The target is an archaeal protein of the ribosomal L7Ae/L30e/S12e/Gadd45 family. The site is an acid-rich surface built around a strand, with neighbouring loops and helices, and the binder is an antibody Fv.

Target sequence: MPKNQIDSVSGEIKKLLKSKRLIIGTQRTLKGLKEGKLQRVYVSSNCPASVRQDIAHYVRIHPVEIVEMEQPNEDVGVLCKKPFLISVLGLLKEGTA

Starting design: VH: EVQLQESGPSLVKPSQTLSLTCSVTGDLVMVYAWSWIRKFPGNKLEYMGYIRVGDITYYHPSLKSRISITRDTSKNQYYLQLNSVTTEDTATYYCARDTGLYWGQGTSVTVSS VL: DIVLTQSPATLSVTPGDSVSLSCRASQSIRSYLHWYQQKSHESPRLLIKYASQSLSGIPSRFSGSGSGTDFTLSINSVETEDFGMYFCQQRYSEPKTFGGGTKLEIK

Co-folded model of the target and the binder:
């Protein structure tokens, strides 16, 4: 991949795909967020407003870092090597697996 | 409502360090990515860099040797430090949430003897 | 660095006219382009994200189109509050860069 497209977030996601700590998908990520299991949440640039509001709600109660990706959900799907759109990813806290 | 406000000196002498503070309300600095942008006389905008989760930073290559962006999550603030300024650093400086959706009102900084 | 060239530099119009502002990238940026408005003594205001995505609170008379290297901001029936500067910004490759701007002024 050409380095002039470097986005440190996409590189971070590529490394995390090899771990068992990356949760893929909105429902699973929201569940992990409600349960306090997440260290970080990633949102696509076109993540639906209702989903963003839900994430922001839980994050204000239990602060969790939010990474706003430049990529739309179709490009996040490609990044994660999945055939479907991905609007939200979650990173499990270390030691919760 | 998310609000950002820049603060710092309006006049800095050449060779000194420009230090600016962005105070954020309505969002948490620890949660999002935050950037500094400046507008030169003549309406040219320059993206200077950002700080995000994990204190990870990005700096414009032309500024890399003299810029530092830091944050204090307990004060809900983040900061710009620009060393060794010259008159070419005269600009209006903006803090912003890095998506571009929320900006501060801007602070005018003149670098002059 | 990716250079964004905006044209025209100045566009003089009468309220009610419909106009198009151009942003051309020195290489493909796909759809990773934002449009901002900046009026005198105000901060930039995001109008369109990622070439064509609308934003809550932005009048529907603003729309964006294009991909690759050629992008257009369209304003249908310009209103008096629309006069000011318009900037494009690419977010495809770091450093993120802005165009030189188009001044929209009253004829």
């Amino acid at each position: 991949m050409p380095k002039n497209q470097i986005d440190s977030v996409s590189g971070e996601i590529k490394k995390l795909l090899k771990s068992k700590r990356l949760i893929i998908g909105t429902q699973r990520t929201l569940k992990g967020l409600k349960e306090g299991k997440l260290q970080r949440v990633y949102v696509s640039s076109n993540c639906p407003a209702s989903v963003r509001q839900d994430i922001a709600h839980y994050v204000r109660i239990h602060p969790v870092e939010i990474v706003e990706m430049e990529q739309p959900n179709e490009d996040v799907g490609v990044l994660c090597k999945k055939p479907f759109l991905i609007s939200v990813l979650g990173l499990l806290k270390e030691g919760t697996a | 409502e998310v609000q950002l406000q820049e603060s710092g000196p309006s006049l800095v002498k050449p060779s000194q360090t420009l230090s600016l503070t962005c105070s954020v309300t309505g969002d948490l600095v620890m949660v999002y990515a935050w950037s500094w942008i400046r507008k030169f006389p003549g309406n040219k905008l320059e993206y200077m860099g950002y700080i995000r989760v994990g204190d990870i930073t990005y700096y414009h290559p032309s500024l890399k040797s003299r810029i530092s962006i830091t944050r204090d999550t307990s004060k809900n603030q983040y900061y710009l430090q620009l060393n060794s300024v010259t008159t070419e650093d005269t600009a209006t400086y903006y803090c912003a949430r890095d998506t571009g959706l929320y900006w501060g009102q801007g602070t005018s900084v003149t670098v002059s003897s | 660095d990716i250079v964004l060239t905006q044209s025209p530099a100045t566009l003089s119009v009468t309220p009610g006219d419909s106009v198009s502002l151009s942003c051309r990238a020195s290489q493909s940026i796909r759809s990773y382009l934002h449009w901002y408005q900046q009026k005198s003594h105000e901060s930039p205001r995001l109008l369109i994200k990622y070439a064509s995505q609308s934003l809550s609170g932005i009048p529907s008379r603003f729309s964006g189109s294009g991909s690759g290297t050629d992008f257009t901001l369209s304003i249908n029936s310009v209103e008096t509050e629309d006069f000011g500067m318009y900037f494009c910004q690419q977010r495809y490759s770091e450093p993120k860069t802005f165009g030189g701007g188009t001044k929209l002024e009253i004829k």

Binder residues are marked HC (heavy chain) or LC (light chain) and numbered sequentially along each chain; unmarked residues are the target's. All structures and binding effects here are predicted by computation, not measured. Each variant is made from, and compared with, the best design so far, called the incumbent.

## Variant 1: HC 53

What does HC V53→Y do in CDR-H2?

Prediction: The modelled interaction gets much stronger, and this variant becomes the incumbent. Valine rests only against E65. Tyrosine also reaches E12, R40 and V67 and hydrogen-bonds to E12, so its broad ring and polar tip probably suit this partly charged patch.

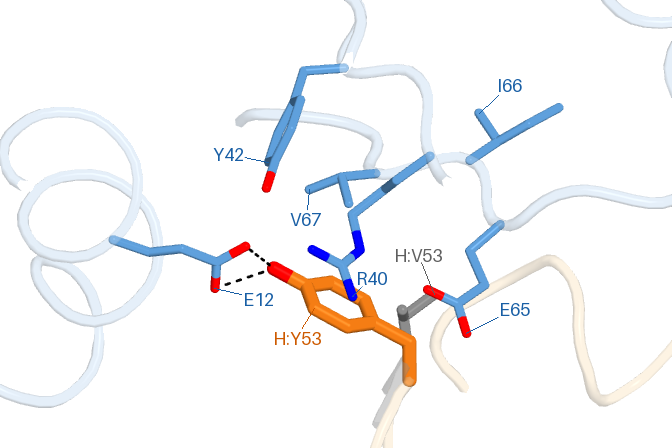
HC V53→Y near E12, R40, E65 and V67, with the old side chain gray, the new one orange and target residues blue. In every panel, a dashed line is a polar contact in that particular model; the description keeps to bonds found in a majority of the models.

## Variant 2: HC 31 and LC 32

How does HC V31→L/LC Y32→R fare?

Prediction: The modelled interaction is far weaker. In CDR-H1, leucine keeps the backbone hydrogen bond with I66 but trades packing on V59 and I66 for V64. In CDR-L1, arginine forms a salt bridge with D75 but gives up tyrosine's contact with E70 and Q71. Either change in packing could be responsible.

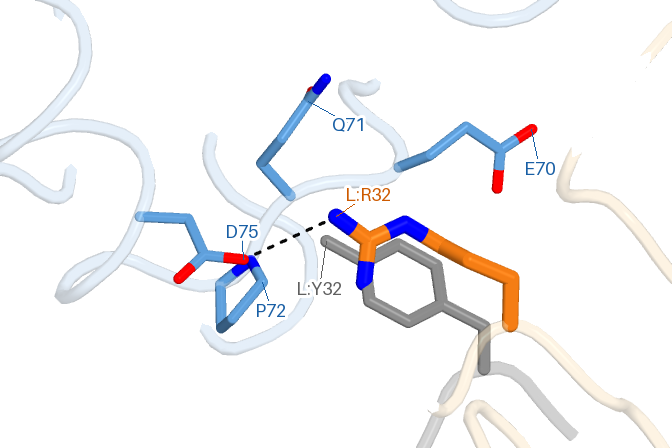
LC Y32→R beside E70, Q71, P72 and D75.

## Variant 3: HC 53 and LC 32

What follows from HC Y53→W/LC Y32→L?

Prediction: Modelled strength is about the same, so the incumbent stays. Tryptophan keeps E65 and V67 but loses E12 and R40, while leucine leaves E70, Q71 and D75 for I6. The pose shifts, adding a backbone hydrogen bond between LC Y92 and N4 and easing HC D98 away from E70, which may offset the losses.

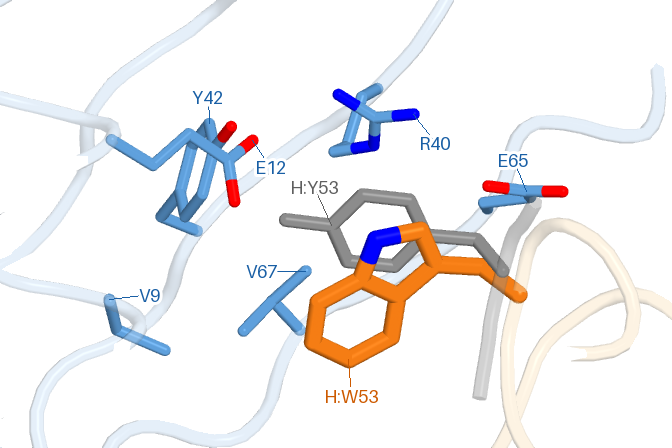
HC Y53→W near E12, R40, E65 and V67.

## Variant 4: HC 98 and LC 49

What happens with HC D98→Q/LC K49→H?

Prediction: The modelled interaction strengthens, and both substitutions are carried forward. The CDR-H3 aspartate sat near E70 and the framework lysine near the target's R52, each facing its own charge. Their replacements only graze the target, so relief of repulsion is a plausible reason, though neither is tested alone. The pose also shifts, bringing LC Y32 and LC Y50 onto P72.

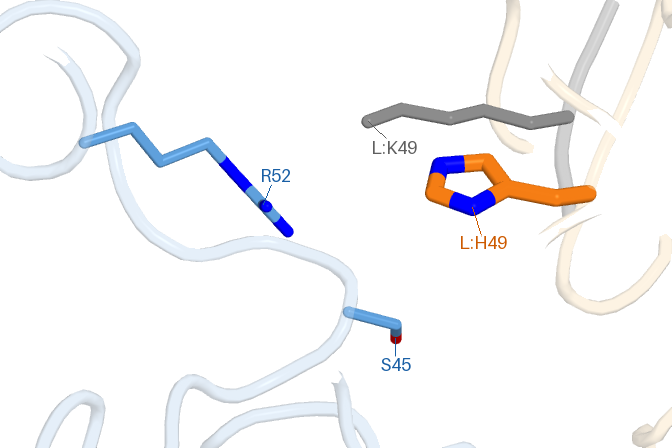
LC K49→H with the target's S45 and R52.

## Variant 5: LC 91

What does LC R91→Y do in CDR-L3?

Prediction: It makes the modelled interaction much weaker. Tyrosine lies against E70 as arginine did, but cannot form the salt bridge, and nearby contacts with P72 and I6 also go. This suggests that E70 needs an opposite charge here.

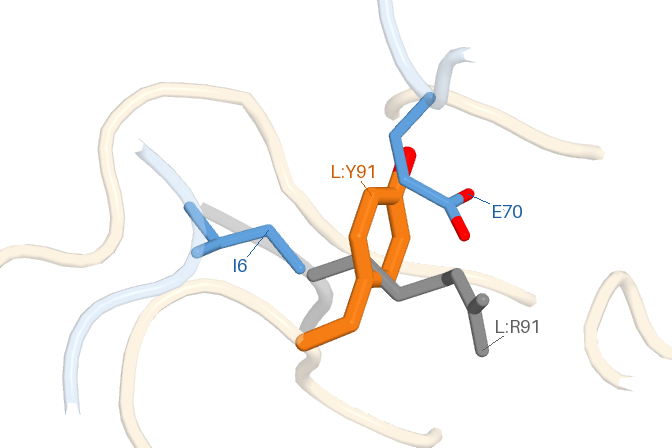
LC R91→Y with I6 and E70.

## Variant 6: HC 26 and LC 93

Does HC G26→S/LC S93→D make a difference?

Prediction: The modelled interaction hardly changes, and neither substitution is kept. The original residues only brush R60 and I6, respectively, and their replacements find no lasting partner. The salt bridge from LC K96 to E70 disappears without evident cost.

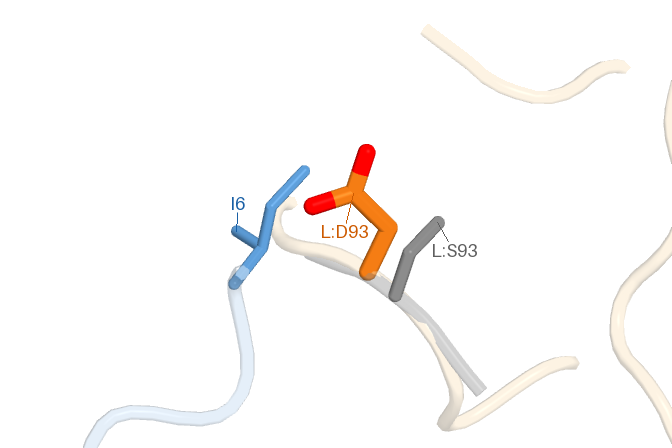
LC S93→D near I6.

## Variant 7: LC 32 and LC 92

What comes of removing the hydroxyls with LC Y32→F/LC Y92→F?

Prediction: A stronger modelled interaction makes this the new incumbent. LC F32 gives up P72 and the hydrogen bond to D75, but keeps E70 and Q71 and gains D7. LC F92 adds packing and a backbone hydrogen bond with D7.

The pose shifts, bringing HC V31 and HC Y53 onto V64, while the salt bridge from HC R52 to E12 is lost. A better overall fit may explain the gain, which belongs to the pair.

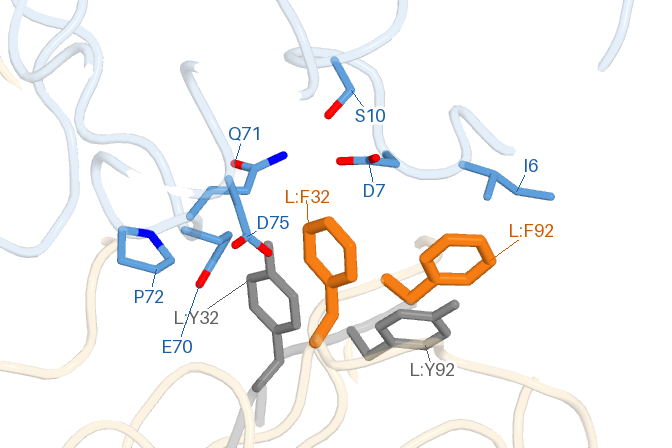
LC Y32→F/LC Y92→F among I6, D7, E70, Q71 and D75.

## Variant 8: HC 97 and HC 99

How does CDR-H3 respond to HC R97→Y/HC T99→S?

Prediction: The modelled interaction gets weaker. Tyrosine replaces the salt bridge to E68 with a neutral hydrogen bond, and serine, a methyl group short of threonine, no longer packs there. HC Y32 also slips off E68, so a looser hold on that glutamate is the likely cost.

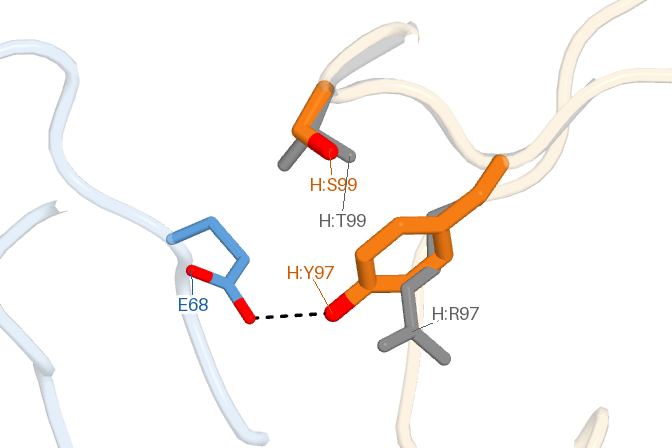
HC R97→Y/HC T99→S around E68.

## Variant 9: HC 28 and LC 49

What about adding phenyl rings through HC L28→F/LC H49→F?

Prediction: Modelled strength stays level, and the incumbent remains. HC F28 lies against R60 just as leucine did, and LC F49 adds N46 to the existing contact with S45. There seems to be room for these rings, but little reward.

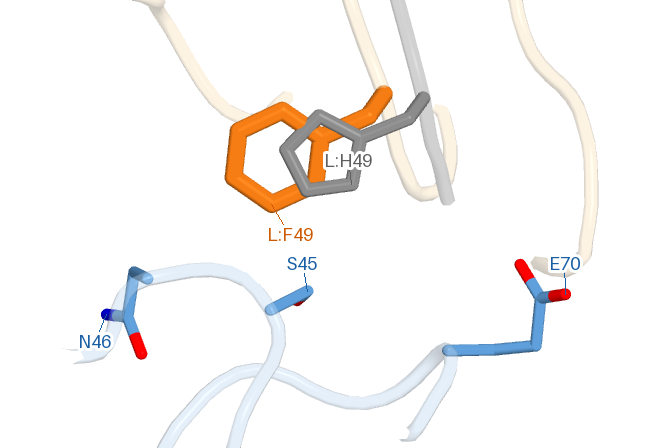
LC H49→F near S45, N46 and E70.

## Variant 10: HC 28 and HC 32

What does HC L28→P/HC Y32→R do in CDR-H1?

Prediction: The modelled interaction weakens sharply. Proline loses R60 and may constrain the loop. Arginine stays on I66 and swaps tyrosine's packing on E68 for a salt bridge. That new charge pair does not rescue the variant, though the blame cannot be divided.

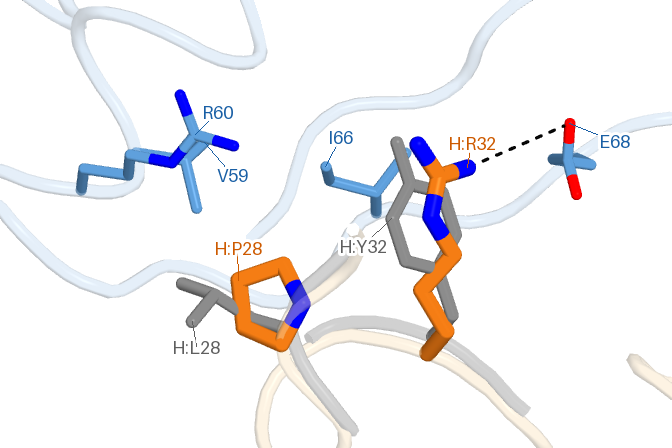
HC L28→P/HC Y32→R with R60, I66 and E68.

## Variant 11: LC 50 and LC 92

Where does LC Y50→F/LC F92→L lead?

Prediction: It leads to a weaker modelled interaction. In CDR-L2, phenylalanine preserves the packing from E70 to D75 but has no hydroxyl to bond with D75. Leucine keeps I6 and gains Q5, but loses both packing and backbone bonding with D7. Either substitution could account for the decline.

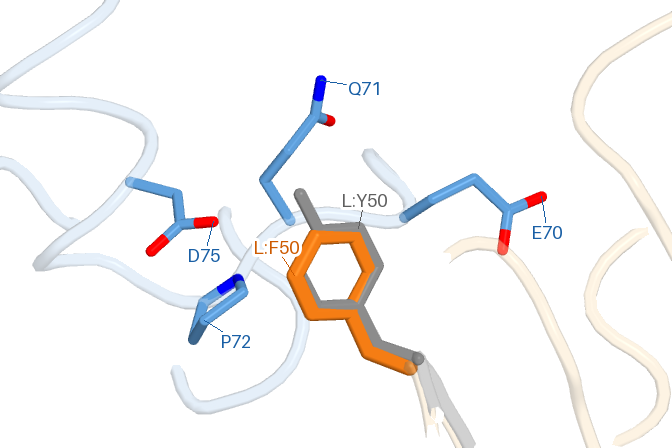
LC Y50→F against E70, Q71, P72 and D75.

## Variant 12: HC 53 and HC 98

How does HC Y53→E/HC Q98→N compare?

Prediction: The modelled interaction is essentially unchanged, and the pair is set aside. Glutamate keeps contact with E65 despite sharing its charge, but loses V64. Neither amide at HC 98 holds the target steadily. HC R52 regains its salt bridge with E12, which may compensate.

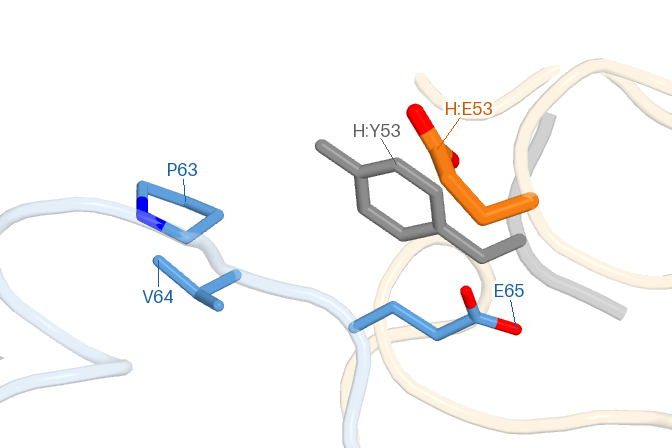
HC Y53→E beside P63, V64 and E65.

## Variant 13: HC 27 and HC 97

What is the effect of HC D27→Q/HC R97→N?

Prediction: The modelled interaction loses strength. The aspartate had only a glancing contact with R60, and glutamine has no stable one. The short, neutral asparagine scarcely reaches E68, forfeiting arginine's packing and salt bridge. As in variant 8, that bridge is a likely cause, although neither variant isolates it.

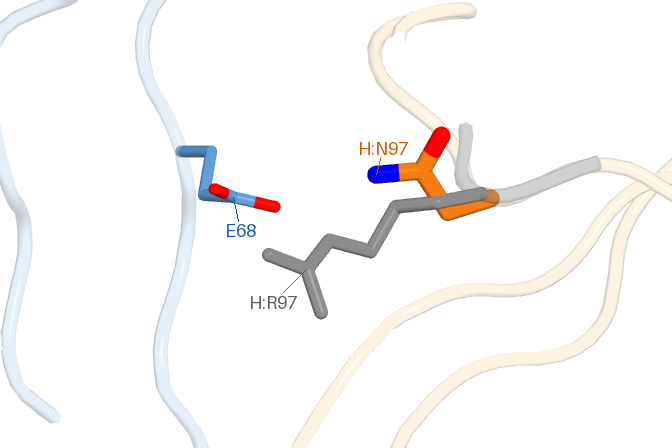
HC R97→N near E68.

## Variant 14: HC 53

What does HC Y53→I do on its own?

Prediction: The modelled interaction becomes far weaker. Isoleucine keeps E65 and loses V64, but so did glutamate, so the contacts do not explain the drop. Both isoleucine and the original valine branch next to the backbone, a shape that may fit poorly here.

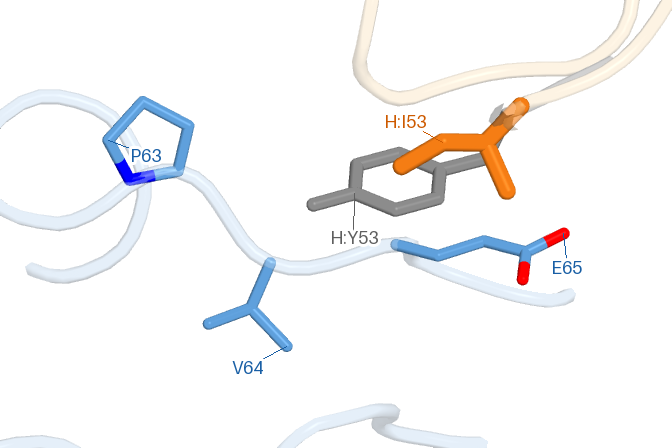
HC Y53→I beside P63, V64 and E65.

## Variant 15: LC 91

What happens with LC R91→K?

Prediction: Modelled strength holds steady, and arginine is retained. Lysine preserves the packing and salt bridge with E70. LC H49 gains contact with E70, while LC F92 loses its backbone bond with D7. Together with variant 5, this points to positive charge as the requirement at LC 91.

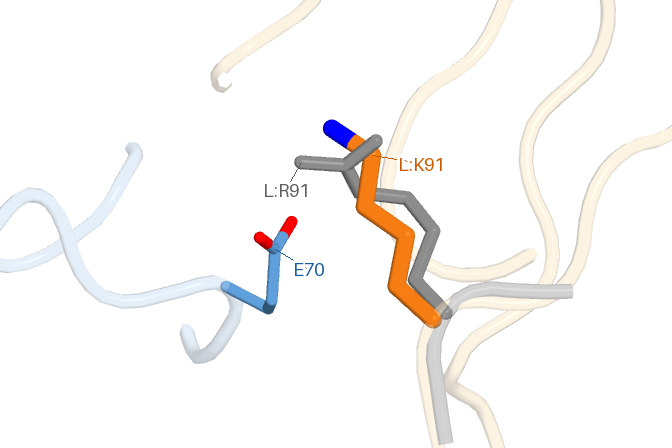
LC R91→K with E70.

## Variant 16: HC 31 and LC 50

How does HC V31→F/LC Y50→Q turn out?

Prediction: The modelled interaction is much weaker. Phenylalanine keeps P63 and the backbone bond with I66, but trades V64 for V59. Glutamine touches P72 and bonds to the E70 backbone, yet loses Q71 and D75. Crowding at HC 31 or the missing ring at LC 50 could each contribute.

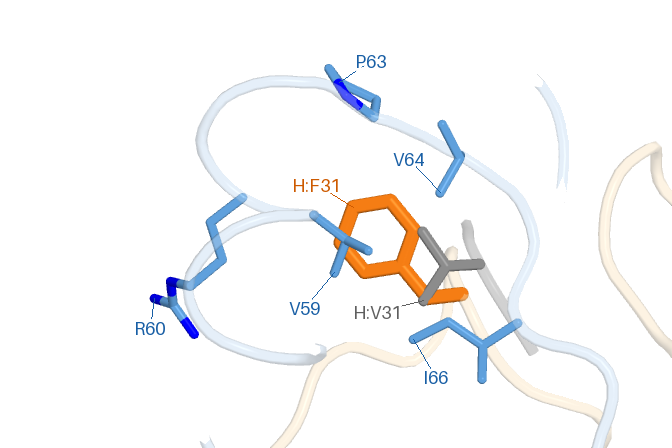
HC V31→F among V59, P63, V64 and I66.

## Variant 17: LC 32

What does LC F32→H change?

Prediction: The modelled interaction is neither clearly stronger nor weaker, so phenylalanine stays. Histidine packs against and hydrogen-bonds to D7 and E70 but loses Q71. The new bonds may merely repay the cost of taking polar groups out of water.

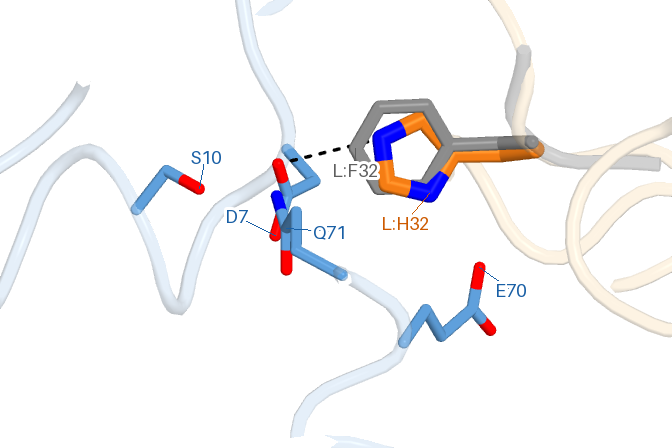
LC F32→H with D7, E70 and Q71.

## What the target wants

The best design is variant 7, which carries HC V53→Y/HC D98→Q/LC Y32→F/LC K49→H/LC Y92→F. Its modelled interaction is much stronger than the starting design's, and its interface is predicted with confidence.

Final design: VH: EVQLQESGPSLVKPSQTLSLTCSVTGDLVMVYAWSWIRKFPGNKLEYMGYIRYGDITYYHPSLKSRISITRDTSKNQYYLQLNSVTTEDTATYYCARQTGLYWGQGTSVTVSS VL: DIVLTQSPATLSVTPGDSVSLSCRASQSIRSFLHWYQQKSHESPRLLIHYASQSLSGIPSRFSGSGSGTDFTLSINSVETEDFGMYFCQQRFSEPKTFGGGTKLEIK

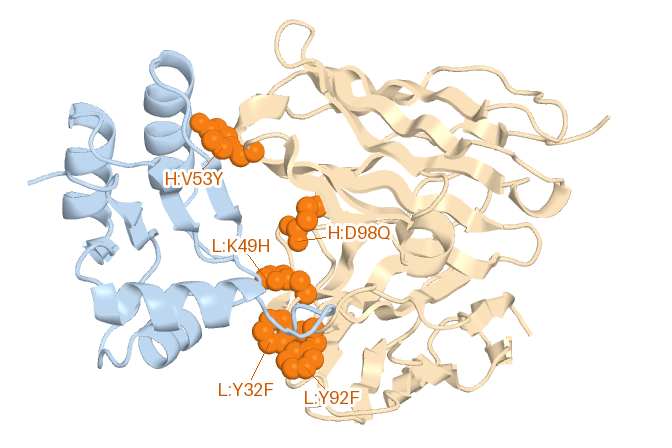
The whole final complex, with the target pale blue, the binder pale orange and side chains that differ from the start as orange spheres.

The predictions favor positive charges facing the central glutamates: arginine or lysine at LC 91 for E70, and probably arginine at HC 97 for E68. Around them they favor rings, with tyrosine at HC 53 against V64 and E65, phenylalanine or histidine at LC 32, and phenylalanine at LC 92 against I6 and D7.

Evidence from paired substitutions also supports keeping a compact valine at HC 31, bonded backbone to backbone with I66, tyrosine at HC 32 over I66 and E68, and tyrosine at LC 50 reaching D75.

The predictions argue against valine or isoleucine at HC 53, a neutral ring at LC 91, and the combination of an acid at HC 98 with lysine at LC 49. An acidic surface does not reward every added positive charge: both variants that trade a packed tyrosine for arginine gain a salt bridge, yet are predicted to bind far more weakly.